# Reading nanobody swaps against Ubc12

The target is the NEDD8-conjugating enzyme Ubc12 from Xenopus laevis.

Target sequence: MIKLFSLKQQKKEEESAGGTKGSSKKASAAQLRIQKDITELNLPKTCEIEFSDHDDLLNFKLVICPDEGFYKGGKFVFSFKVGQGYPHDPPKVKCETMVYHPNIDLEGNVCLNILREDWKPVLTINSIIYGLQYLFLEPNPEDPLNKEAAEVLQNNRRLFEQNVQRSMRGGYIGSTYFERCLK

Starting nanobody, numbered sequentially along the chain: QVQLQESGGGLVQAGGSLRLSCTTSGFTFKYYDSSWFRQAPGEEREFVGAITAIGDDTYYADSVKGRFTISRDNAKNTFYLQMNSLKTEDTAVYYCAAANLFRPSSRRYYYWGQGTQVTVSS

The two are predicted to dock like this:
Amino acid sequence: MIKLFSLKQQKKEEESAGGTKGSSKKASAAQLRIQKDITELNLPKTCEIEFSDHDDLLNFKLVICPDEGFYKGGKFVFSFKVGQGYPHDPPKVKCETMVYHPNIDLEGNVCLNILREDWKPVLTINSIIYGLQYLFLEPNPEDPLNKEAAEVLQNNRRLFEQNVQRSMRGGYIGSTYFERCLK
Amino acid sequence: QVQLQESGGGLVQAGGSLRLSCTTSGFTFKYYDSSWFRQAPGEEREFVGAITAIGDDTYYADSVKGRFTISRDNAKNTFYLQMNSLKTEDTAVYYCAAANLFRPSSRRYYYWGQGTQVTVSS
């Protein structure tokens, strides 16, 4: 697992040592753009990014540990898969942590406008990270991926809070078991 | 608590200029698109212009292009509408509005100001 600081340091050293030195393999537009986005990241204190391979910037994980709101104290892992159409196509983003959330379903699909219809090439990985953080700050019961969680949030905010906390500690909400995801 | 407050409205003669301000609080301003709308008596509220949170792209209704300019100041959590070459048909209540760039649903939600009157006399 490679942390963002270490990766940025390595990429700076590679740039100083020779720039785009003669490789037999051309970097794609997606690879060039994702490298730029990653080296320019300014992560909030609640977020970390992890790479499994310093030469594969197209696949990485984002860890969000909210420090306020319903999800305070939780740890949530998202996988990013950046395709060859980037930045014209958005990354594919999945929530790997099972979470009780109106806008994230039990399969880890994430409902966020800039991951679909409102994506624009001017947006960056940093934009997506802020959007994902916003989902934990302002879960929204309208147009939900998880209708049960949305109905509870809409009708009984106190119960919603209790359900979120129970799910993060590890436990059943109805017939669904949520694994512990505390920081 | 989200708040938007317009200021700078008033009475101005045709051909004149006026600058509206929208001071905001209760949200992270740099992640909100900033918009101006207006509503004349008996009319539906109409879009005037917007500036995006990212990229600072500006958009204007055809009726105001070239005369109105939108700008924003992230340090002051404030955005502006500079109105030049005003016409009597610009008379309306002007509303500032903000929408989060990042939405958990496909619907756009605006937070609205209270409105400020602009009256353009001949």

Every structure and outcome here is computed, and none comes from a binding experiment.

## Step 1: P104I

In the nanobody's CDR3, P104 rests against target N103, L135 and N140. What does P104I do?

Predicted affinity is lower than for the starting design, which remains the current lead. No reliable binding arrangement emerges. Proline's ring may hold the loop in a shape that isoleucine cannot maintain.

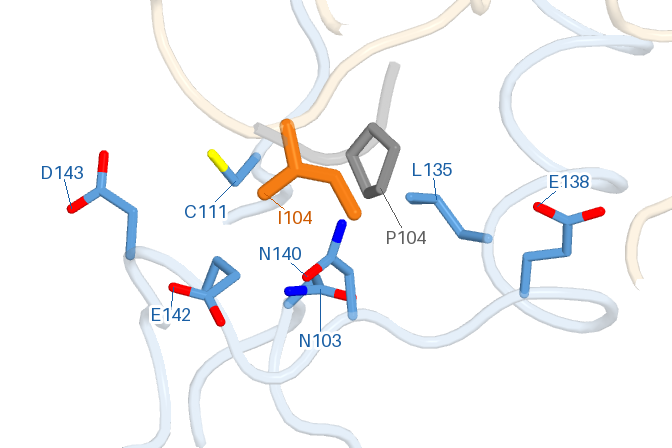
P104I near target N103, L135 and N140, with the old side chain gray, the new one orange and target residues blue. Each close-up shows one of several predicted models, with close polar atoms joined by dashes; a bond that most other predictions lack is treated as absent in the text.

## Step 2: D33E/G55D/S105R

Binder D33 in CDR1 and G55 in CDR2 have no stable contacts, while S105 in CDR3 grazes target N113, N140, E142 and D143. How does D33E/G55D/S105R compare?

Predicted affinity is about the same, so the swaps are dropped. The nanobody shifts, with D55 hydrogen-bonding to target T124, N126 and S127, and R105 forming a salt bridge with target D143. Losses may offset these gains: binder Y31 leaves target Y130, and binder R103 loses its salt bridge to target D118.

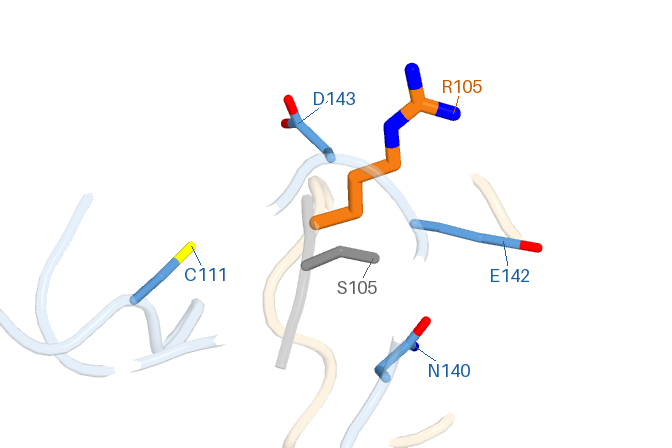
S105R with target C111, N140, E142 and D143.

## Step 3: Y31W/F102L/Y109H

Binder Y31 in CDR1 lies against target Y130. In CDR3, F102 sits among target I114, S127, Y130 and G131, and Y109 hydrogen-bonds to target E142. What follows from Y31W/F102L/Y109H?

The variant has lower predicted affinity and cannot be placed with confidence. Leucine may fill the largely nonpolar patch less well than a phenyl ring, though any of the swaps could be responsible.

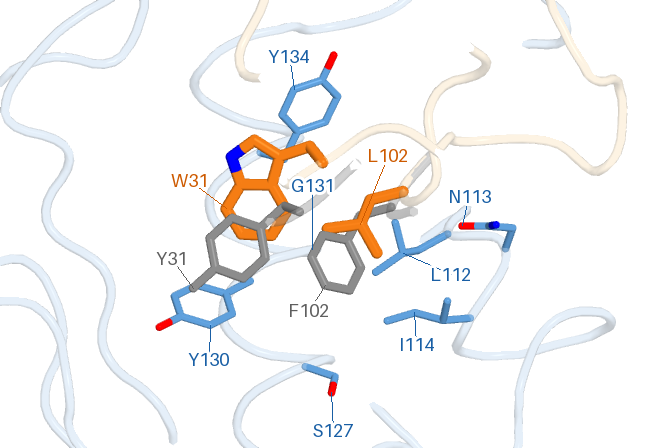
F102L and Y31W with target I114, S127, Y130, G131 and Y134.

## Step 4: G55D/D57N/N100H

Binder G55 and D57 in CDR2 lack steady partners, while N100 in CDR3 touches and hydrogen-bonds to target Y134. What is the effect of G55D/D57N/N100H?

Predicted affinity is higher, and this becomes the current lead. H100 lies against target Y134 without the hydrogen bond, D55 just brushes target K120, and N57 stays free. Histidine may suit the tyrosine ring, and D55 may feel the lysine's charge, but these modest contacts do not settle the cause.

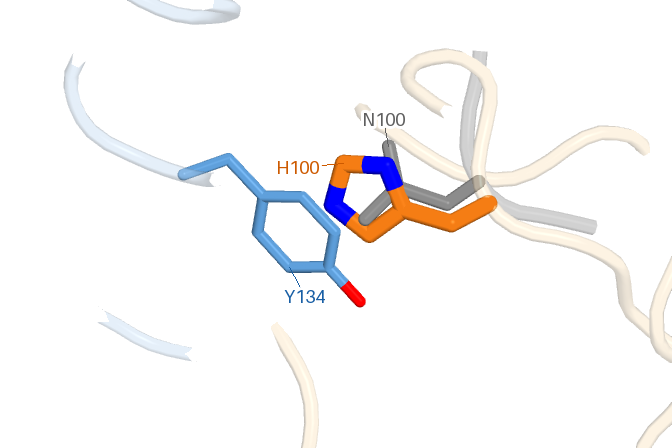
N100H beside target Y134.

## Step 5: H100N/R107S/Y109E

In CDR3, H100 meets target Y134, R107 forms a salt bridge with target E142, and Y109 touches that glutamate while hydrogen-bonding to target D143. How does H100N/R107S/Y109E fare?

Predicted affinity is far lower, with no dependable model of the complex. Removing a positive charge and adding a negative one beside two target carboxylates plausibly creates repulsion.

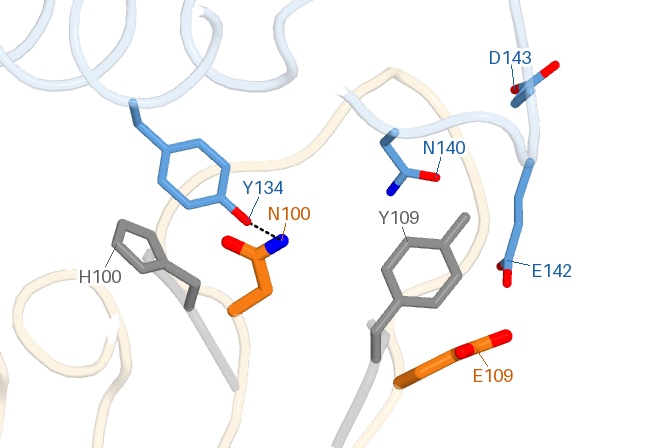
Y109E and H100N with target Y134, N140, E142 and D143.

## Step 6: Y31I/F102H/P104M

Binder Y31 contacts target Y130, F102 nestles among target I114, S127, Y130, G131 and Y134, and P104 meets target N103 and N140. What happens with Y31I/F102H/P104M?

The result is much lower predicted affinity and no trustworthy pose. A polar histidine may fit the phenylalanine's site poorly, and losing the tyrosine ring and the rigid proline could add to the cost.

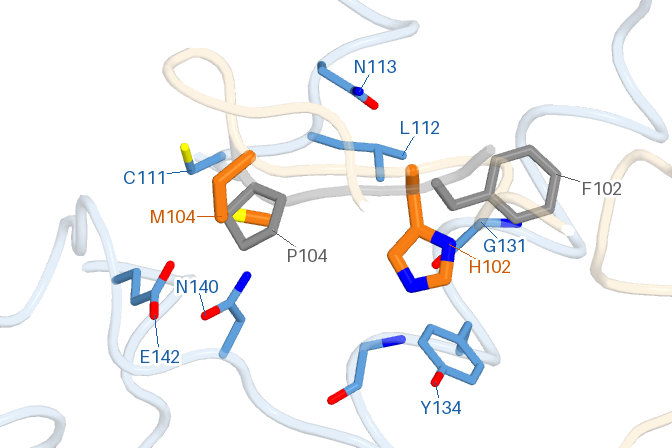
F102H and P104M with target L112, G131, Y134, L135 and N140.

## Step 7: I54F/S105P/Y109H

Binder I54 in CDR2 touches target L123, S105 skims target N113, E117, D118 and D143, and Y109 engages target E142 and D143. Where does I54F/S105P/Y109H leave the design?

Predicted affinity is essentially unchanged, and the current lead stays. In a shifted pose, F54 meets target Y130, P105 meets target C111, and H109 has no steady partner. Binder R103 loses its backbone hydrogen bonds to target N113, perhaps balanced by gains such as a salt bridge from binder D33 to target K120.

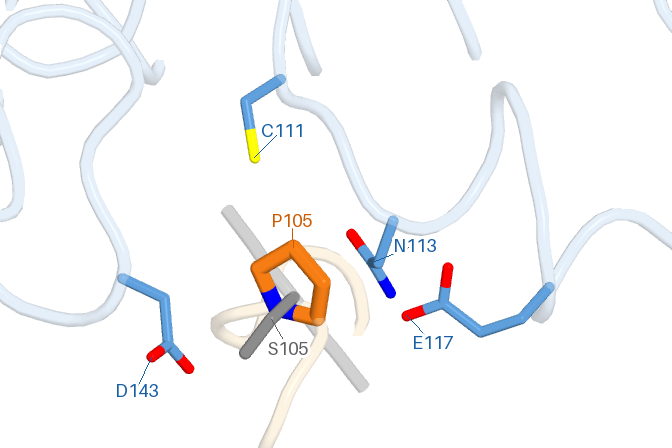
S105P with target C111, N113, E117 and D143.

## Step 8: A99T/H100N/R108E

In CDR3, A99 and R108 make no lasting contact, while H100 rests on target Y134. What does A99T/H100N/R108E bring?

It brings lower predicted affinity. N100 hydrogen-bonds to target Y134, but the nanobody moves: its T28 reaches target L137 and E138, while its Y31 and I54 leave target Y130 and L123. The lost packing may matter, as may reversing a charge on a loop that faces acidic residues.

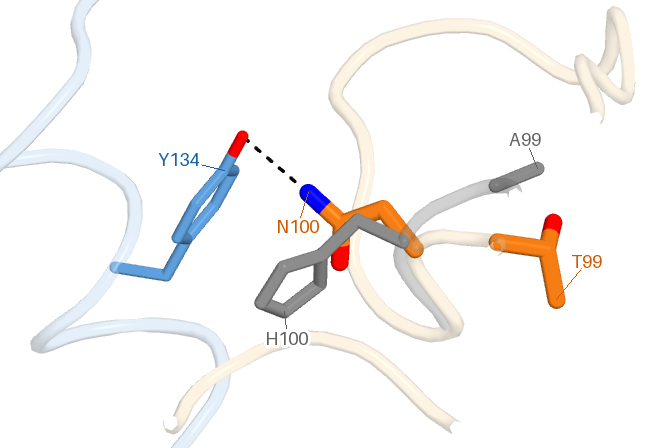
H100N and A99T with target Y134.

## Step 9: S34A/H100N/Y109H

Binder S34 in CDR1 has no steady contact, H100 touches target Y134, and Y109 meets target E142 and D143. How does S34A/H100N/Y109H turn out?

Predicted affinity is lower. N100 only grazes target Y134, and H109 hydrogen-bonds to target E142. Binder T28 gains target E138, but binder I54 and L101 lose their respective links to target L123 and N113. Every return to asparagine at 100 has accompanied a decline, suggesting that histidine is preferred, although that swap is never isolated.

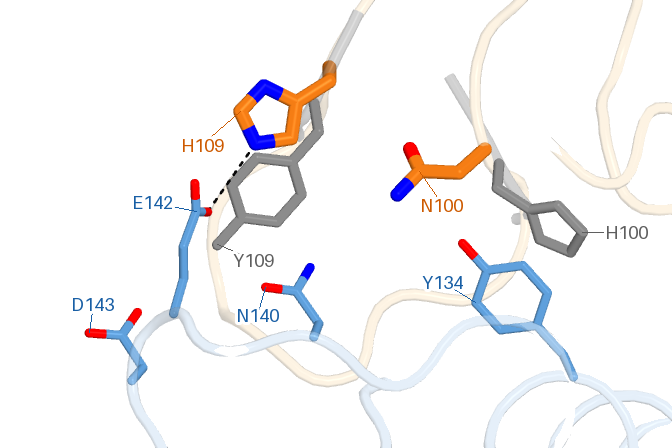
Y109H and H100N with target Y134, N140, E142 and D143.

## Step 10: R107S

Binder R107 pairs its charge with target E142. What does R107S do alone?

It lowers predicted affinity. S107 touches and hydrogen-bonds to target E142, binder S105 also engages that residue, and binder R103 gains a salt bridge to target E117. These gains leave the drop unexplained, though serine may be too short to replace arginine well.

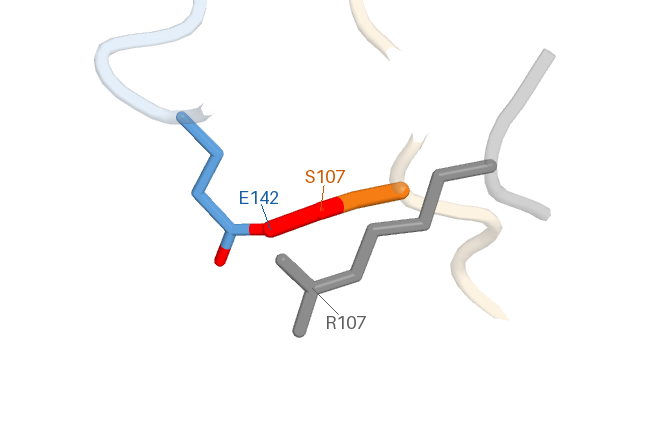
R107S beside target E142, with the old binder laid onto the new pose.

## Step 11: H100I/R103T/S106A

In CDR3, H100 touches target Y134, R103 has backbone hydrogen bonds with target N113 and a salt bridge to target D118, and S106 makes a backbone hydrogen bond to target E117. What comes of H100I/R103T/S106A?

Predicted affinity is far lower, and the nanobody finds no convincing placement. Isoleucine and threonine both branch close to the backbone and might distort CDR3, but the individual effects cannot be separated.

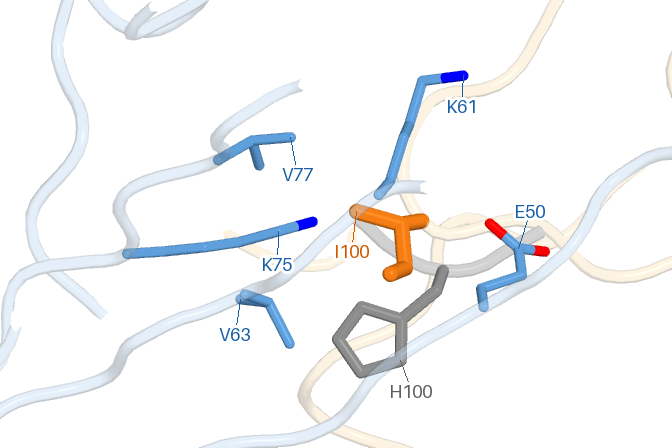
H100I with target E50, K61, V63, K75 and V77, with the old binder overlaid on the new pose.

## Step 12: S105R

Binder S105 makes only glancing contact with target N113, E117, D118 and D143. How does S105R perform by itself?

Much lower predicted affinity results, without a credible pose to explain it. Arginine seems suited to these acidic neighbors and is tolerated in step 2, so accommodating its bulk may depend on other swaps.

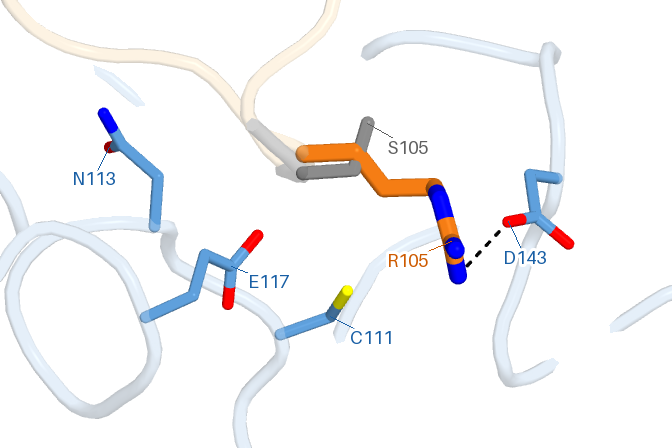
S105R with target C111, N113, E117 and D143.

## Step 13: D33E/T52I/S105R

Binder D33 in CDR1 and T52 in CDR2 have no stable partners, and S105 lightly touches the target's acidic loops. What is the outcome of D33E/T52I/S105R?

Predicted affinity is far higher, making this the current lead. E33 forms a salt bridge with target K120, I52 presses on target L123, and R105 pairs with target D143 despite the nearby positive charge of target R116. Binder K30 takes over target Y130 from binder Y31, which moves to target Y134, while binder I54 trades target L123 for N126.

Glutamate's longer reach and isoleucine's nonpolar surface may seat the nanobody so that arginine fits. Step 2 also combines E33 with R105 without a gain, which points to I52, the carried N57 and H100, or their combination.

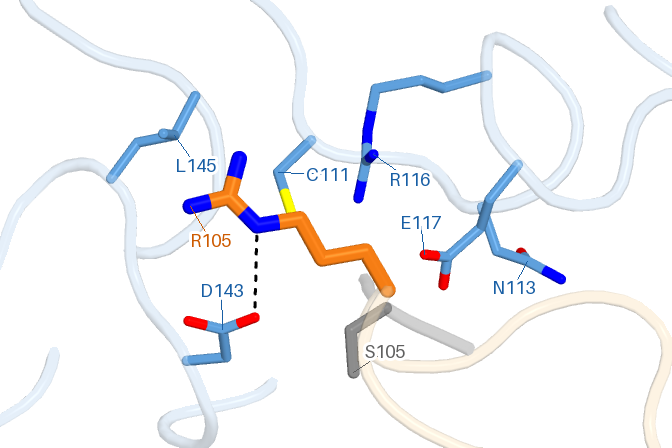
S105R with target N113, R116, E117 and D143.

## Step 14: I54Y/Y59R/S106R

In CDR2, I54 lies against target N126, S127 and Y130, while Y59 touches target V122 and hydrogen-bonds to target K120. Binder S106 has a backbone hydrogen bond to target E117. What does I54Y/Y59R/S106R change?

Predicted affinity falls far lower, and no reliable complex forms in the model. R59 may repel target K120, and the larger Y54 may crowd the target helix, although phenylalanine is tolerated there in step 7's shifted pose.

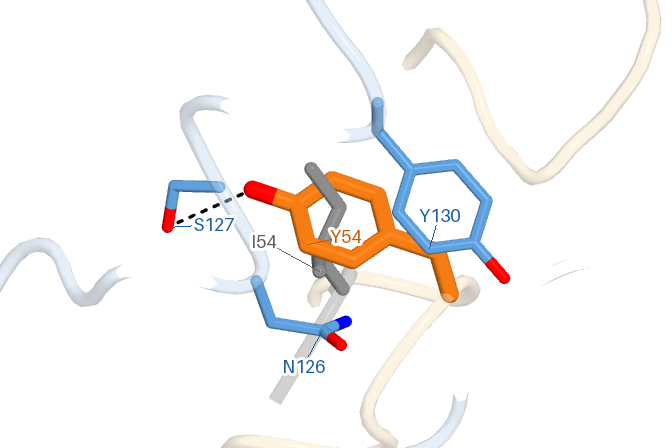
I54Y with target N126, S127 and Y130.

## Step 15: I52M

Binder I52 makes a nonpolar contact with target L123. How does I52M compare?

With methionine, predicted affinity is lower. M52 reaches both target V122 and L123, but binder D55, Y59 and S106 lose their hydrogen bonds to target N126, K120 and E117, respectively. The longer, more flexible side chain may unsettle the surrounding fit.

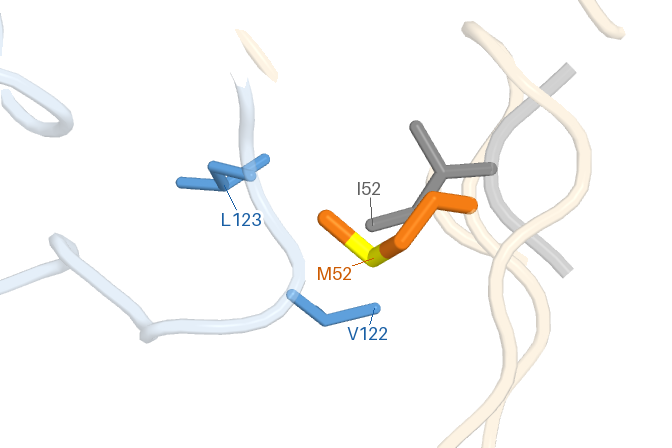
I52M with target V122 and L123.

## Step 16: R107Q

Binder R107 holds a salt bridge to target E142. What happens with R107Q?

Predicted affinity is higher, and the swap is kept. Q107 hydrogen-bonds to target N140 and the backbone of target E142. Binder R105 replaces R103 as the partner of target D118, and binder L101 gains target L123, while binder S106 loses its bond to target E117. The charge at 107 therefore seems dispensable here. Glutamine may offer reach that serine lacks, although the two are tried in different leads.

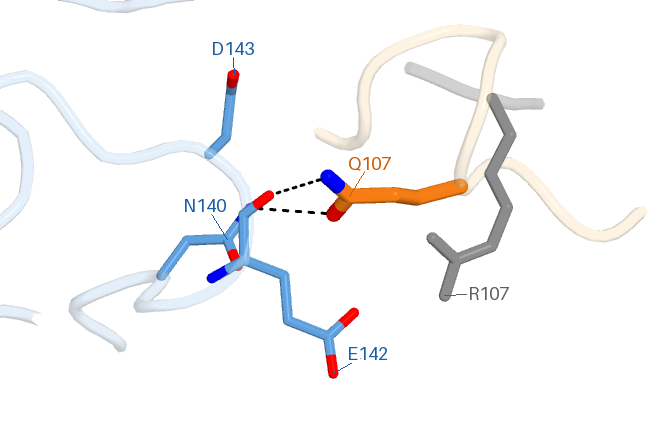
R107Q with target N140, E142 and D143, with the old binder superimposed on the new pose.

## What the predictions favor

The best design overall comes from step 16. It carries D33E/T52I/G55D/D57N/N100H/S105R/R107Q, with far higher predicted affinity than the start and a confidently modelled interface.

Final sequence: QVQLQESGGGLVQAGGSLRLSCTTSGFTFKYYESSWFRQAPGEEREFVGAIIAIDDNTYYADSVKGRFTISRDNAKNTFYLQMNSLKTEDTAVYYCAAAHLFRPRSQRYYYWGQGTQVTVSS

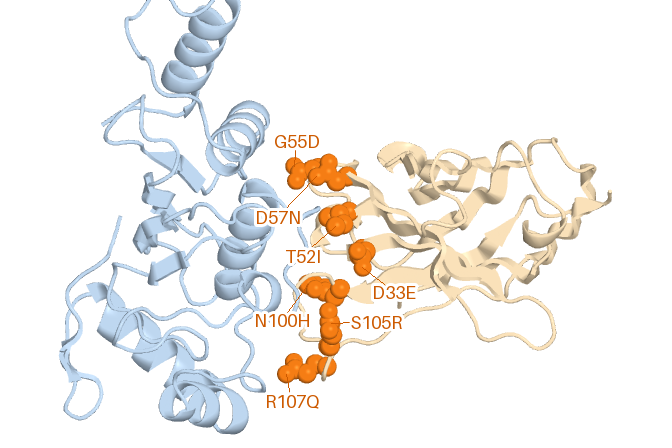
The final complex, with the target pale blue, the binder pale orange and side chains that differ from the start as orange spheres.

The predictions favor rings against the target helix bearing Y130 and Y134, supplied by binder Y31, H100 and F102. Nearby, binder L101 and R103 make backbone hydrogen bonds to target N113, with proline retained at 104.

Along target K120 to S127, they favor branched nonpolar side chains at binder 52 and 54, glutamate at 33, and hydrogen-bonding groups at 55, 57 and 59. Facing the target's acidic loops, they favor glutamine at binder 107 and arginines at 105 and 108, though R105 appears to need supporting swaps.

The predictions argue against isoleucine at binder 104, methionine at 52 and serine at 107. Less certainly, because the swaps come in groups, they also discourage replacing F102 or R103, placing positive charge beside target K120, and adding acidic side chains at binder 108 or 109.